# Reading an antibody interface on ATP synthase subunit F

The starting design is an antibody Fv whose light chain lies across a strand surface and a neighboring helix of its target, subunit F of an archaeal A-type ATP synthase. The heavy chain meets the end of that helix.

Target: MAGMEIVAIGDRDTVIGFKLAGVSSAFEVDDPESAKRILKDVFQMQNVGVVIITEKLADQIRAFIERLTESADLPILIEVPDKTGPKGGPDPIQALIKKAVGIEIKI

Starting design: VH: EVQLQQFGAELVKPGASVKISCKASGYTSPLDTIDWVKQSHGKSLEWIGDIDLGDGDTVYNQKFKGKATLTVDKSSSTAYMELRSLTSEDTAIYYCARREGNALYHWGQGTSVTVSS VL: DIVMTQSPSSLSVSAGEKVTMSCKSSQSDSNSDFLAKFLAWYQQKPGQPPKLLISGASNRASGVPDRFTGSGSGTDFTLTISSVQAEDLAVYYCQNAFGDSKTFGAGTKLELK

A model of the two together, with the target as the first chain:
């Protein structure tokens, strides 16, 4: 492996969930301009394979994300819903992280 | 192999403007930026801002808004920084550096700007 | 604005000795683990531009000798040189490379006796 890391960006509850699922590089952000700065910096890092962002933030910066992901092969950007928490099932954030990492490795 | 070419010295009068260049070669990523850093004599480093070589998008340190303007010429892979309304406090070495996300991996040799009274 | 505080301001040691220098960030703890990914150390020898030593608090840049070790987390970071060599005479700067201020510390000057 090329030392791939996962970075997550979202609200407080989502960040807590990412950290519990093993994503230690999770940044709490609440405004679109901060999200754009973080994404720009993270997409320029050499060792990041996956970026996870909440849909609420992504929708506010849709045009920026489209430009960003058109110009780069890695990292893969994954959007997740911001939730108050699932009930009765496996941790969906952890499942999404595993799926994203598996998809990148197989490809 | 990334290389950043800067030219050595500018002597300018107070109140004038100066435009200094940083020619980049050896691209490794389309998202790379050129960052500009000020170093006054015997003092620490101050980050001025950065510019995306591909689309010209800029981020400025609030301290340098109104003082510095960053531009890029895509056809020559050259970044420019213009400093306006020069005073003796602008006398410094100005470095360009190529940022790869979380650090400044490659540095130019610096351009010395001297504002003579 | 985030302030990066380096200590000590200067060190004078003999060749072969171990040195440790500190870099502390004023950043709040809520995002400190993420922000450590943007902590960098630079070496600047007289008359030269800075040179990257450490990125992401602990990742040695290509070509940097093993004697240089970055460590720390949260808001407290350390650069250690396990056995100082003559060519290590320099000023060492830390930087928070995140955000729109991207602040450097004031530097720690390393001198040999």
């Amino acid at each position: 492996m090329a030392g791939m890391e996962i970075v997550a960006i979202g609200d407080r509850d989502t960040v807590i969930g990412f950290k519990l699922a093993g994503v230690s590089s999770a940044f709490e952000v609440d405004d679109p301009e901060s999200a754009k700065r973080i994404l720009k910096d993270v997409f320029q890092m050499q060792n990041v394979g996956v970026v996870i962002i909440t849909e609420k933030l992504a929708d506010q910066i849709r045009a920026f994300i489209e430009r960003l992901t058109e110009s780069a092969d890695l990292p893969i950007l994954i959007e997740v819903p911001d939730k108050t928490g699932p009930k009765g099932g496996p941790d969906p954030i952890q499942a999404l992280i595993k799926k994203a990492v598996g998809i990148e490795i197989k490809i | 192999e990334v290389q950043l070419q800067q030219f050595g010295a500018e002597l300018v009068k107070p109140g004038a403007s100066v435009k200094i260049s940083c020619k980049a070669s050896g691209y490794t990523s389309p998202l790379d930026t050129i960052d500009w850093v000020k170093q006054s004599h015997g003092k620490s480093l101050e980050w001025i801002g950065d510019i995306d070589l591909g689309d010209g998008d800029t981020v400025y340190n609030q301290k340098f808004k109104g003082k510095a303007t960053l531009t890029v010429d895509k056809s020559s892979s050259t970044a420019y920084m213009e400093l306006r309304s020069l005073t003796s406090e602008d006398t410094a070495i100005y470095y360009c550096a190529r940022r790869e996300g979380n650090a400044l991996y490659h540095w130019g040799q610096g351009t010395s700007v001297t504002v003579s009274s | 604005d985030i302030v990066m505080t380096q200590s000590p301001s200067s060190l004078s040691v003999s060749a072969g000795e171990k040195v440790t220098m500190s870099c502390k960030s004023s950043q709040s703890d809520s995002n400190s683990d993420f922000l450590a990914k943007f902590l960098a150390w630079y070496q600047q020898k007289p008359g030269q531009p800075p040179k990257l030593l450490i990125s992401g608090a602990s990742n040695r840049a290509s070509g940097v000798p093993d004697r240089f070790t970055g460590s720390g987390s949260g808001t407290d970071f350390t650069l250690t040189i396990s056995s100082v060599q003559a060519e290590d005479l320099a000023v060492y700067y830390c930087q928070n490379a995140f955000g729109d201020s991207k602040t450097f510390g004031a530097g720690t000057k390393l001198e040999l006796k």

Residues are numbered sequentially along each chain. Every structure and binding effect here is a model's estimate, presumably reasonable but never measured.

Light Asn31, Phe34, Leu35 and Phe98 surround target Phe27, while light Lys37 pairs with target Glu5. Heavy Arg99 and light Lys102 form salt bridges with target Asp41, and heavy Arg99 and the heavy Leu31 backbone hydrogen-bond to target Gln44. Each variant is compared with the parent sequence, the best design up to that point.

## The light chain on strands and helix

Q: Light Phe34, in CDR-L1, rests against target Val7, Ser25 and Phe27. What does F34Y do?

A: Predicted affinity falls. Tyrosine hydrogen-bonds to the target Ala26 backbone and reaches Lys19, but leaves Val7. The pose shifts, and light Asn31 and Leu35 lose target Phe27. Accommodating the hydroxyl may cost more than its bond repays.

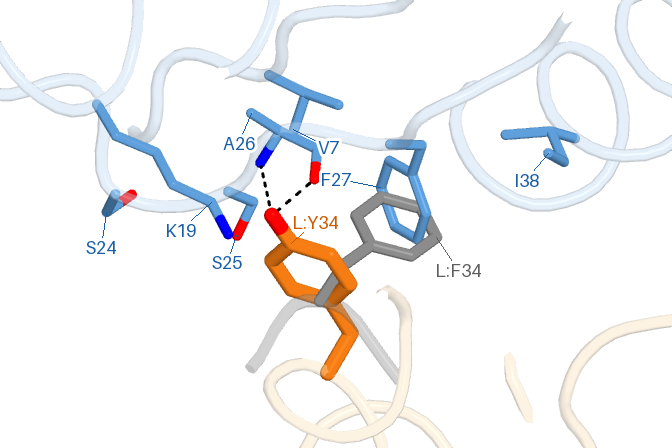
Light F34Y near target Val7, Lys19, Ala26 and Phe27, with the old side chain gray, the new one orange and target residues blue. Dashes in these pictures mark polar contacts in a single prediction; only those that persist from model to model count as bonds in the text.

Q: Light Gly99, in CDR-L3, only grazes target Asp41. How does G99L fare?

A: The swap is computed to be unfavorable. Leucine contacts target Arg37 and Ile38, and its backbone hydrogen-bonds to Asp41. These gains leave the result unexplained, though the loop may need glycine's flexibility.

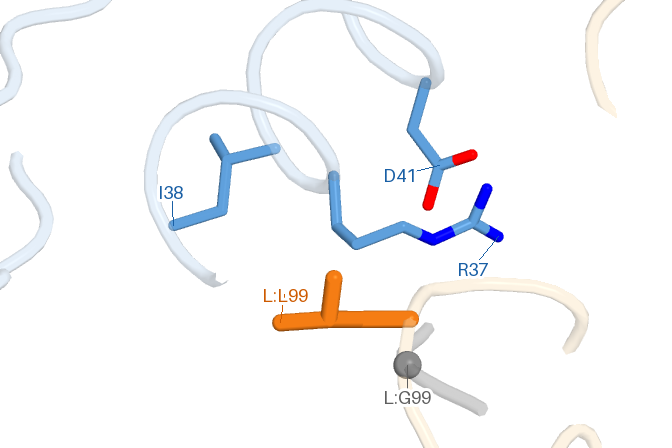
Light G99L beside target Arg37, Ile38 and Asp41.

Q: What if F34V removes the light Phe34 ring from target Val7, Ser25 and Phe27?

A: The swap is predicted to be harmless, with no clear gain. Valine keeps target Ser25 and Phe27. In a shifted pose, new hydrogen bonds from heavy Gly101 to target Gln44 and light Ser30 to target Glu28 may offset lost contacts.

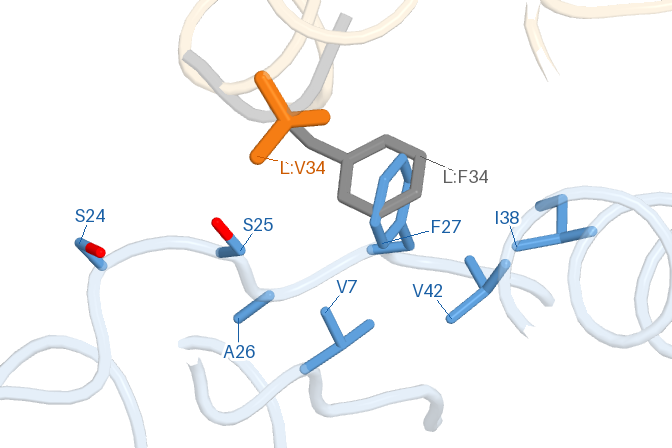
Light F34V near target Val7, Ser25 and Phe27.

## Heavy CDR3 and light CDR1

Q: Heavy Asn102, in CDR-H3, has no consistent target contact. What follows from N102F?

A: The variant is a poorer predicted binder. The ring lies against target Asp41, Gln44 and Met45, but heavy Leu31 and Arg99 both lose their hydrogen bonds to Gln44. Its bulk may disturb that polar network.

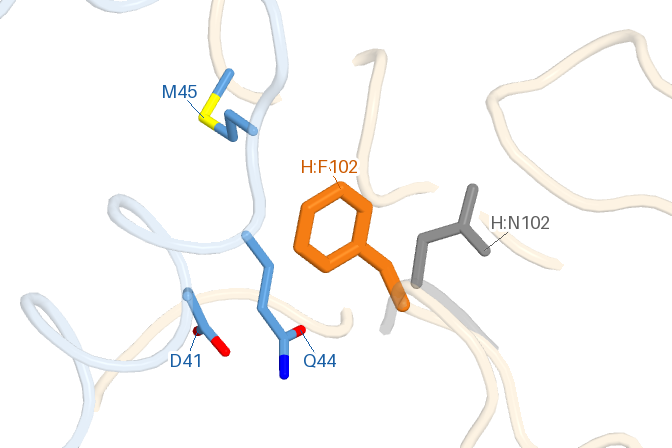
Heavy N102F by target Asp41, Gln44 and Met45, with the old binder overlaid on the new pose.

Q: And if N102E puts a charge at that same unengaged heavy position?

A: The predicted effect is negative. Glutamate finds no stable partner either, although heavy Asp52 and Lys65 gain salt bridges to target Arg67 and Glu33. The contacts offer no clear cause.

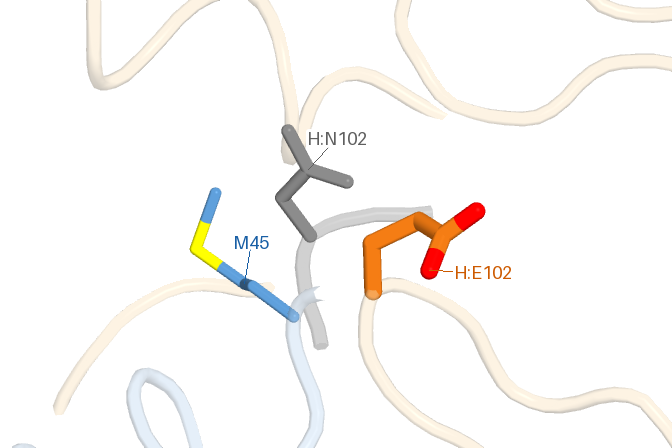
Heavy N102E with target Met45.

Q: Light F34W enlarges the ring that meets target Val7, Ser25 and Phe27. What happens?

A: Predicted affinity drops. Tryptophan retains only Phe27, which light Leu35 loses, and heavy Arg99 gives up its bond to target Gln44. Despite new contacts elsewhere, the larger ring seems to fit this surface poorly.

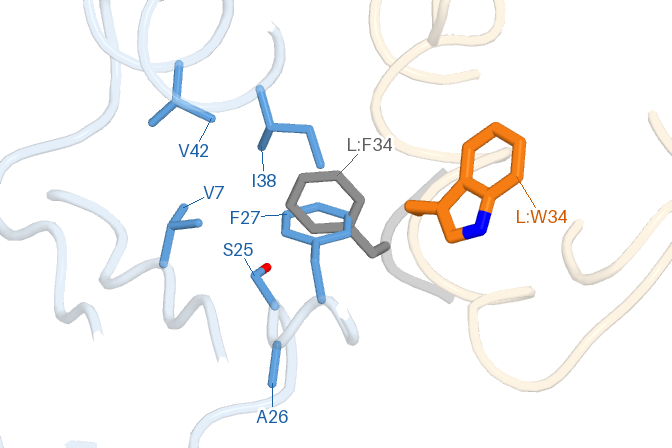
Light F34W near target Val7, Ser25 and Phe27.

Q: Heavy Gly101, in CDR-H3, just brushes target Gln44. What is the effect of G101S?

A: It is predicted to be harmful. Serine makes the same faint contact, so any cost may lie in the loop's conformation.

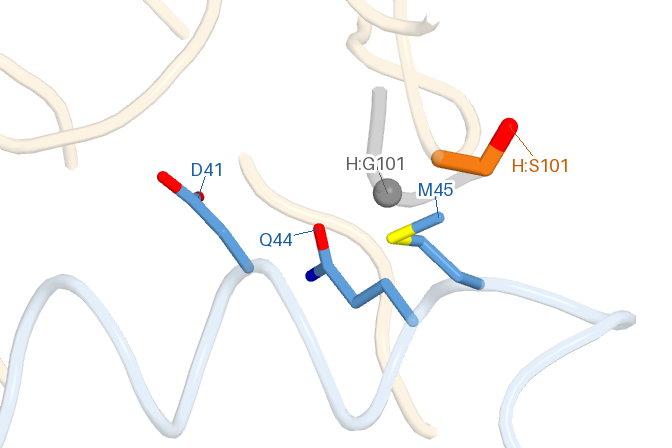
Heavy G101S by target Asp41, Gln44 and Met45.

Q: Light Asn31, in CDR-L1, sits against target Phe27. How does N31H compare?

A: This is a poorer predicted binder. Histidine keeps the contact, but light Leu35 loses its own with Phe27, suggesting that the ring disrupts the shared packing.

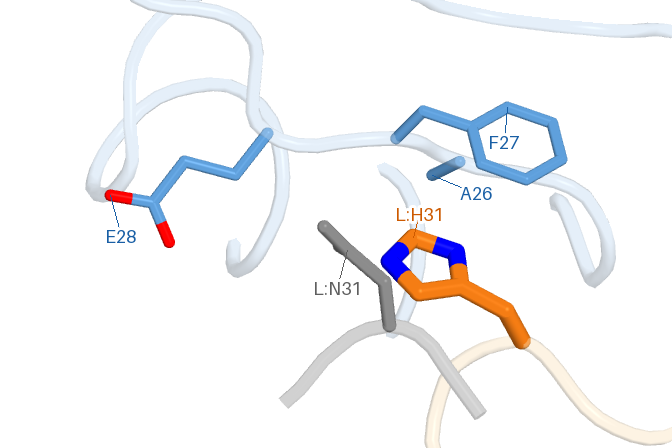
Light N31H beside target Ala26, Phe27 and Glu28.

## Along the helix carrying target Asp41

Q: Light Asp100, in CDR-L3, leans on target Arg37. What comes of D100W?

A: Predicted affinity is essentially unchanged. Tryptophan meets target Ser34 and Ile38, while light Lys102 loses its salt bridge to target Asp41. The gain and loss plausibly cancel.

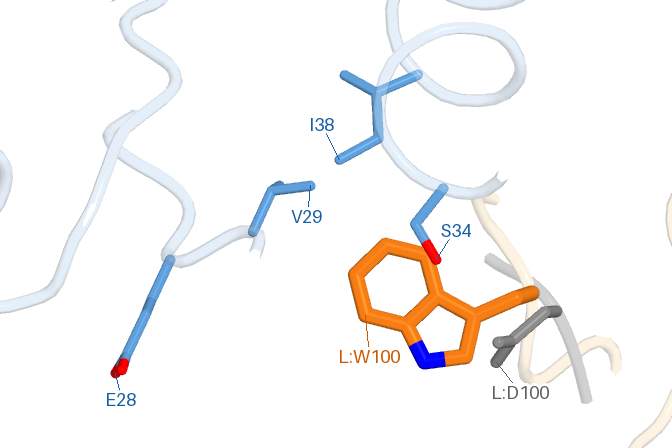
Light D100W near target Ser34 and Ile38, with the old binder overlaid on the new pose.

Q: Heavy Asn102 lacks a lasting target partner. How does N102H turn out?

A: It is computed to be unfavorable. Histidine reaches target Gln44 and Met45, and light Asp100 pairs with target Arg37, but heavy Arg99 loses its Gln44 bond. Phenylalanine, glutamate and histidine are all larger than asparagine, so room here may be limited.

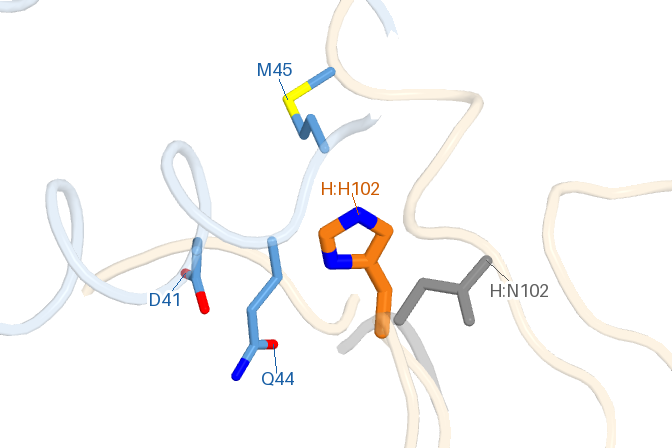
Heavy N102H by target Asp41, Gln44 and Met45, with the old binder overlaid on the new pose.

Q: Heavy Leu31, in CDR-H1, contacts target Phe43 and bonds to Gln44 through its backbone. What does L31V change?

A: The predicted effect is neutral. Valine keeps the backbone bond and lies against Gln44 instead of Phe43. A new hydrogen bond from heavy Thr33 to target Gln44 may compensate for the shorter reach.

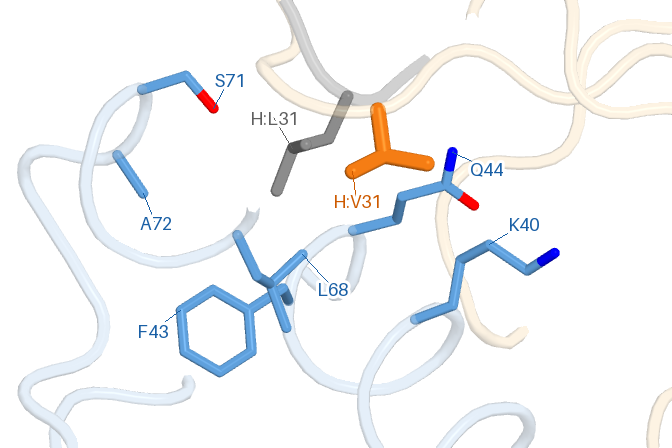
Heavy L31V near target Phe43, Gln44 and Leu68.

Q: Heavy Asp57, in CDR-H2, skims target Lys40. What does D57V do?

A: Predicted affinity rises, and this variant becomes the parent sequence. Valine only lightly touches target Lys36 and Arg37, so the contacts do not explain the gain. A loosely paired carboxylate may have been costly to strip of water.

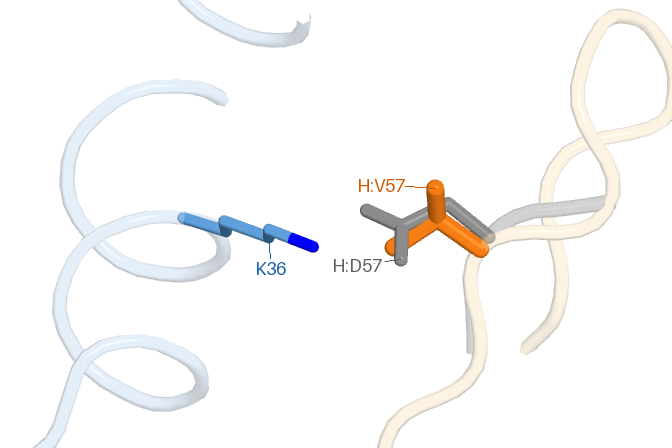
Heavy D57V with target Lys36, the old binder overlaid on the new pose.

## Target Phe27 and the helical face

Q: In this parent, light Phe34 touches target Val7, Ser25, Phe27 and Met45. How does F34L fare?

A: Predicted affinity falls sharply, and the complex cannot be modelled reliably, so no new contacts can be assigned. Valine was tolerated in the earlier parent, so losing the ring is not a sufficient explanation. Exact shape or the changed background may matter.

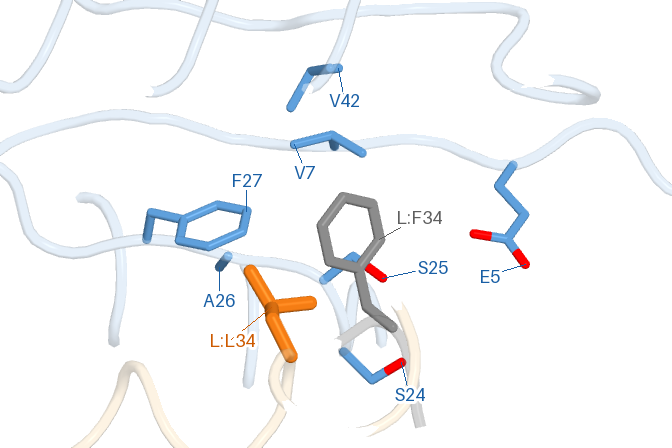
Light F34L near target Val7, Ser25 and Phe27.

Q: Heavy Arg99, in CDR-H3, now makes only glancing contact with target Gln44. What follows from R99K?

A: The swap is predicted to be helpful and is carried forward with heavy D57V. Lysine restores a salt bridge to target Asp41, and heavy Asp55 gains one with target Arg67. Heavy Leu31 and Thr33 also settle against target Gln44 and Arg37, respectively. The compact amine may fit beside Asp41 more easily than arginine's broad tip.

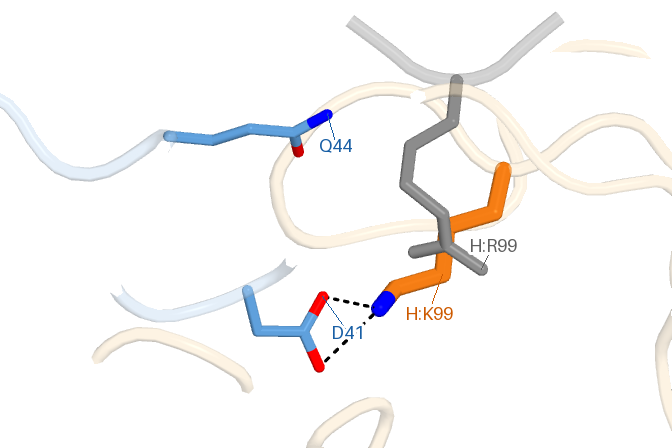
Heavy R99K by target Asp41 and Gln44.

Q: Heavy Val59, in CDR-H2, contacts target Glu33 and Arg37. What is the effect of V59F?

A: The variant is a better predicted binder and becomes the parent sequence. The ring spans target Lys36, Arg37, Lys40 and Phe64, probably burying the greasy stems of the basic side chains alongside an aromatic partner. Heavy Pro30 gains target Arg67 and Ser71, and heavy Leu31 moves its side-chain contact from target Gln44 to Phe43. Heavy Thr33 and Asp50 lose packing with target Arg37.

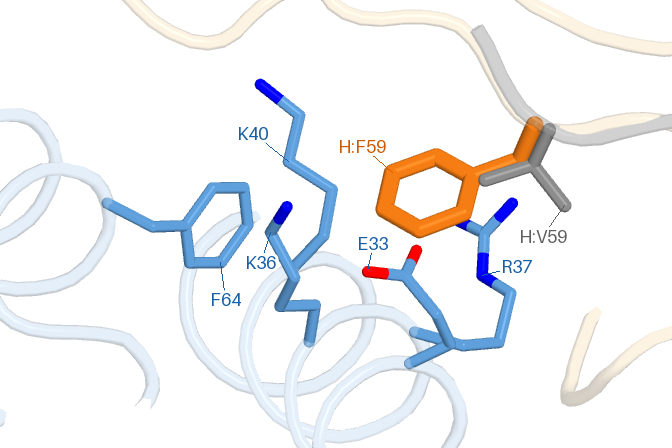
Heavy V59F among target Lys36, Arg37, Lys40 and Phe64, with the old binder overlaid on the new pose.

## The whole interface

The best design combines heavy D57V, R99K and V59F. It is a far better predicted binder than the start, with a confidently modelled interface.

Final design: VH: EVQLQQFGAELVKPGASVKISCKASGYTSPLDTIDWVKQSHGKSLEWIGDIDLGDGVTFYNQKFKGKATLTVDKSSSTAYMELRSLTSEDTAIYYCARKEGNALYHWGQGTSVTVSS VL: DIVMTQSPSSLSVSAGEKVTMSCKSSQSDSNSDFLAKFLAWYQQKPGQPPKLLISGASNRASGVPDRFTGSGSGTDFTLTISSVQAEDLAVYYCQNAFGDSKTFGAGTKLELK

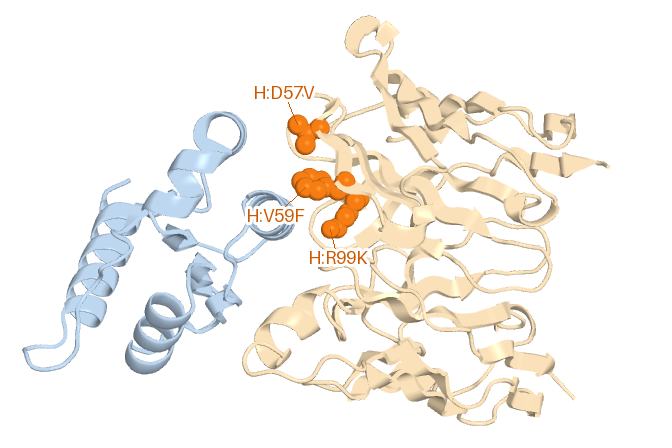
The final complex, with the target pale blue, the binder pale orange and side chains that differ from the start as orange spheres.

Q: What does this target want from a binder?

A: The predictions favor nonpolar cover for target Phe27, Val7, Ile38 and Met45, supplied by light Phe34, Leu35, Phe38 and Phe98. They also favor an aromatic ring at heavy 59 and valine at heavy 57, both of which meet target Phe64 in the final model.

Charges line up around these patches. Heavy Lys99 and light Lys102 pair with target Asp41, although both sit near the like-charged target Arg37, and light Lys37 pairs with target Glu5. Heavy Asp50, Asp52 and Asp55 engage target Arg37, Lys40 and Arg67. Target Gln44 takes hydrogen bonds from heavy Thr33, Lys99 and the Leu31 backbone.

The predictions argue against replacing the glycines at light 99 and heavy 101, enlarging heavy Asn102, putting histidine at light 31, or using tyrosine, tryptophan and especially leucine at light 34. They favor added contacts that leave the packing around target Phe27 and the polar network at Asp41 and Gln44 intact.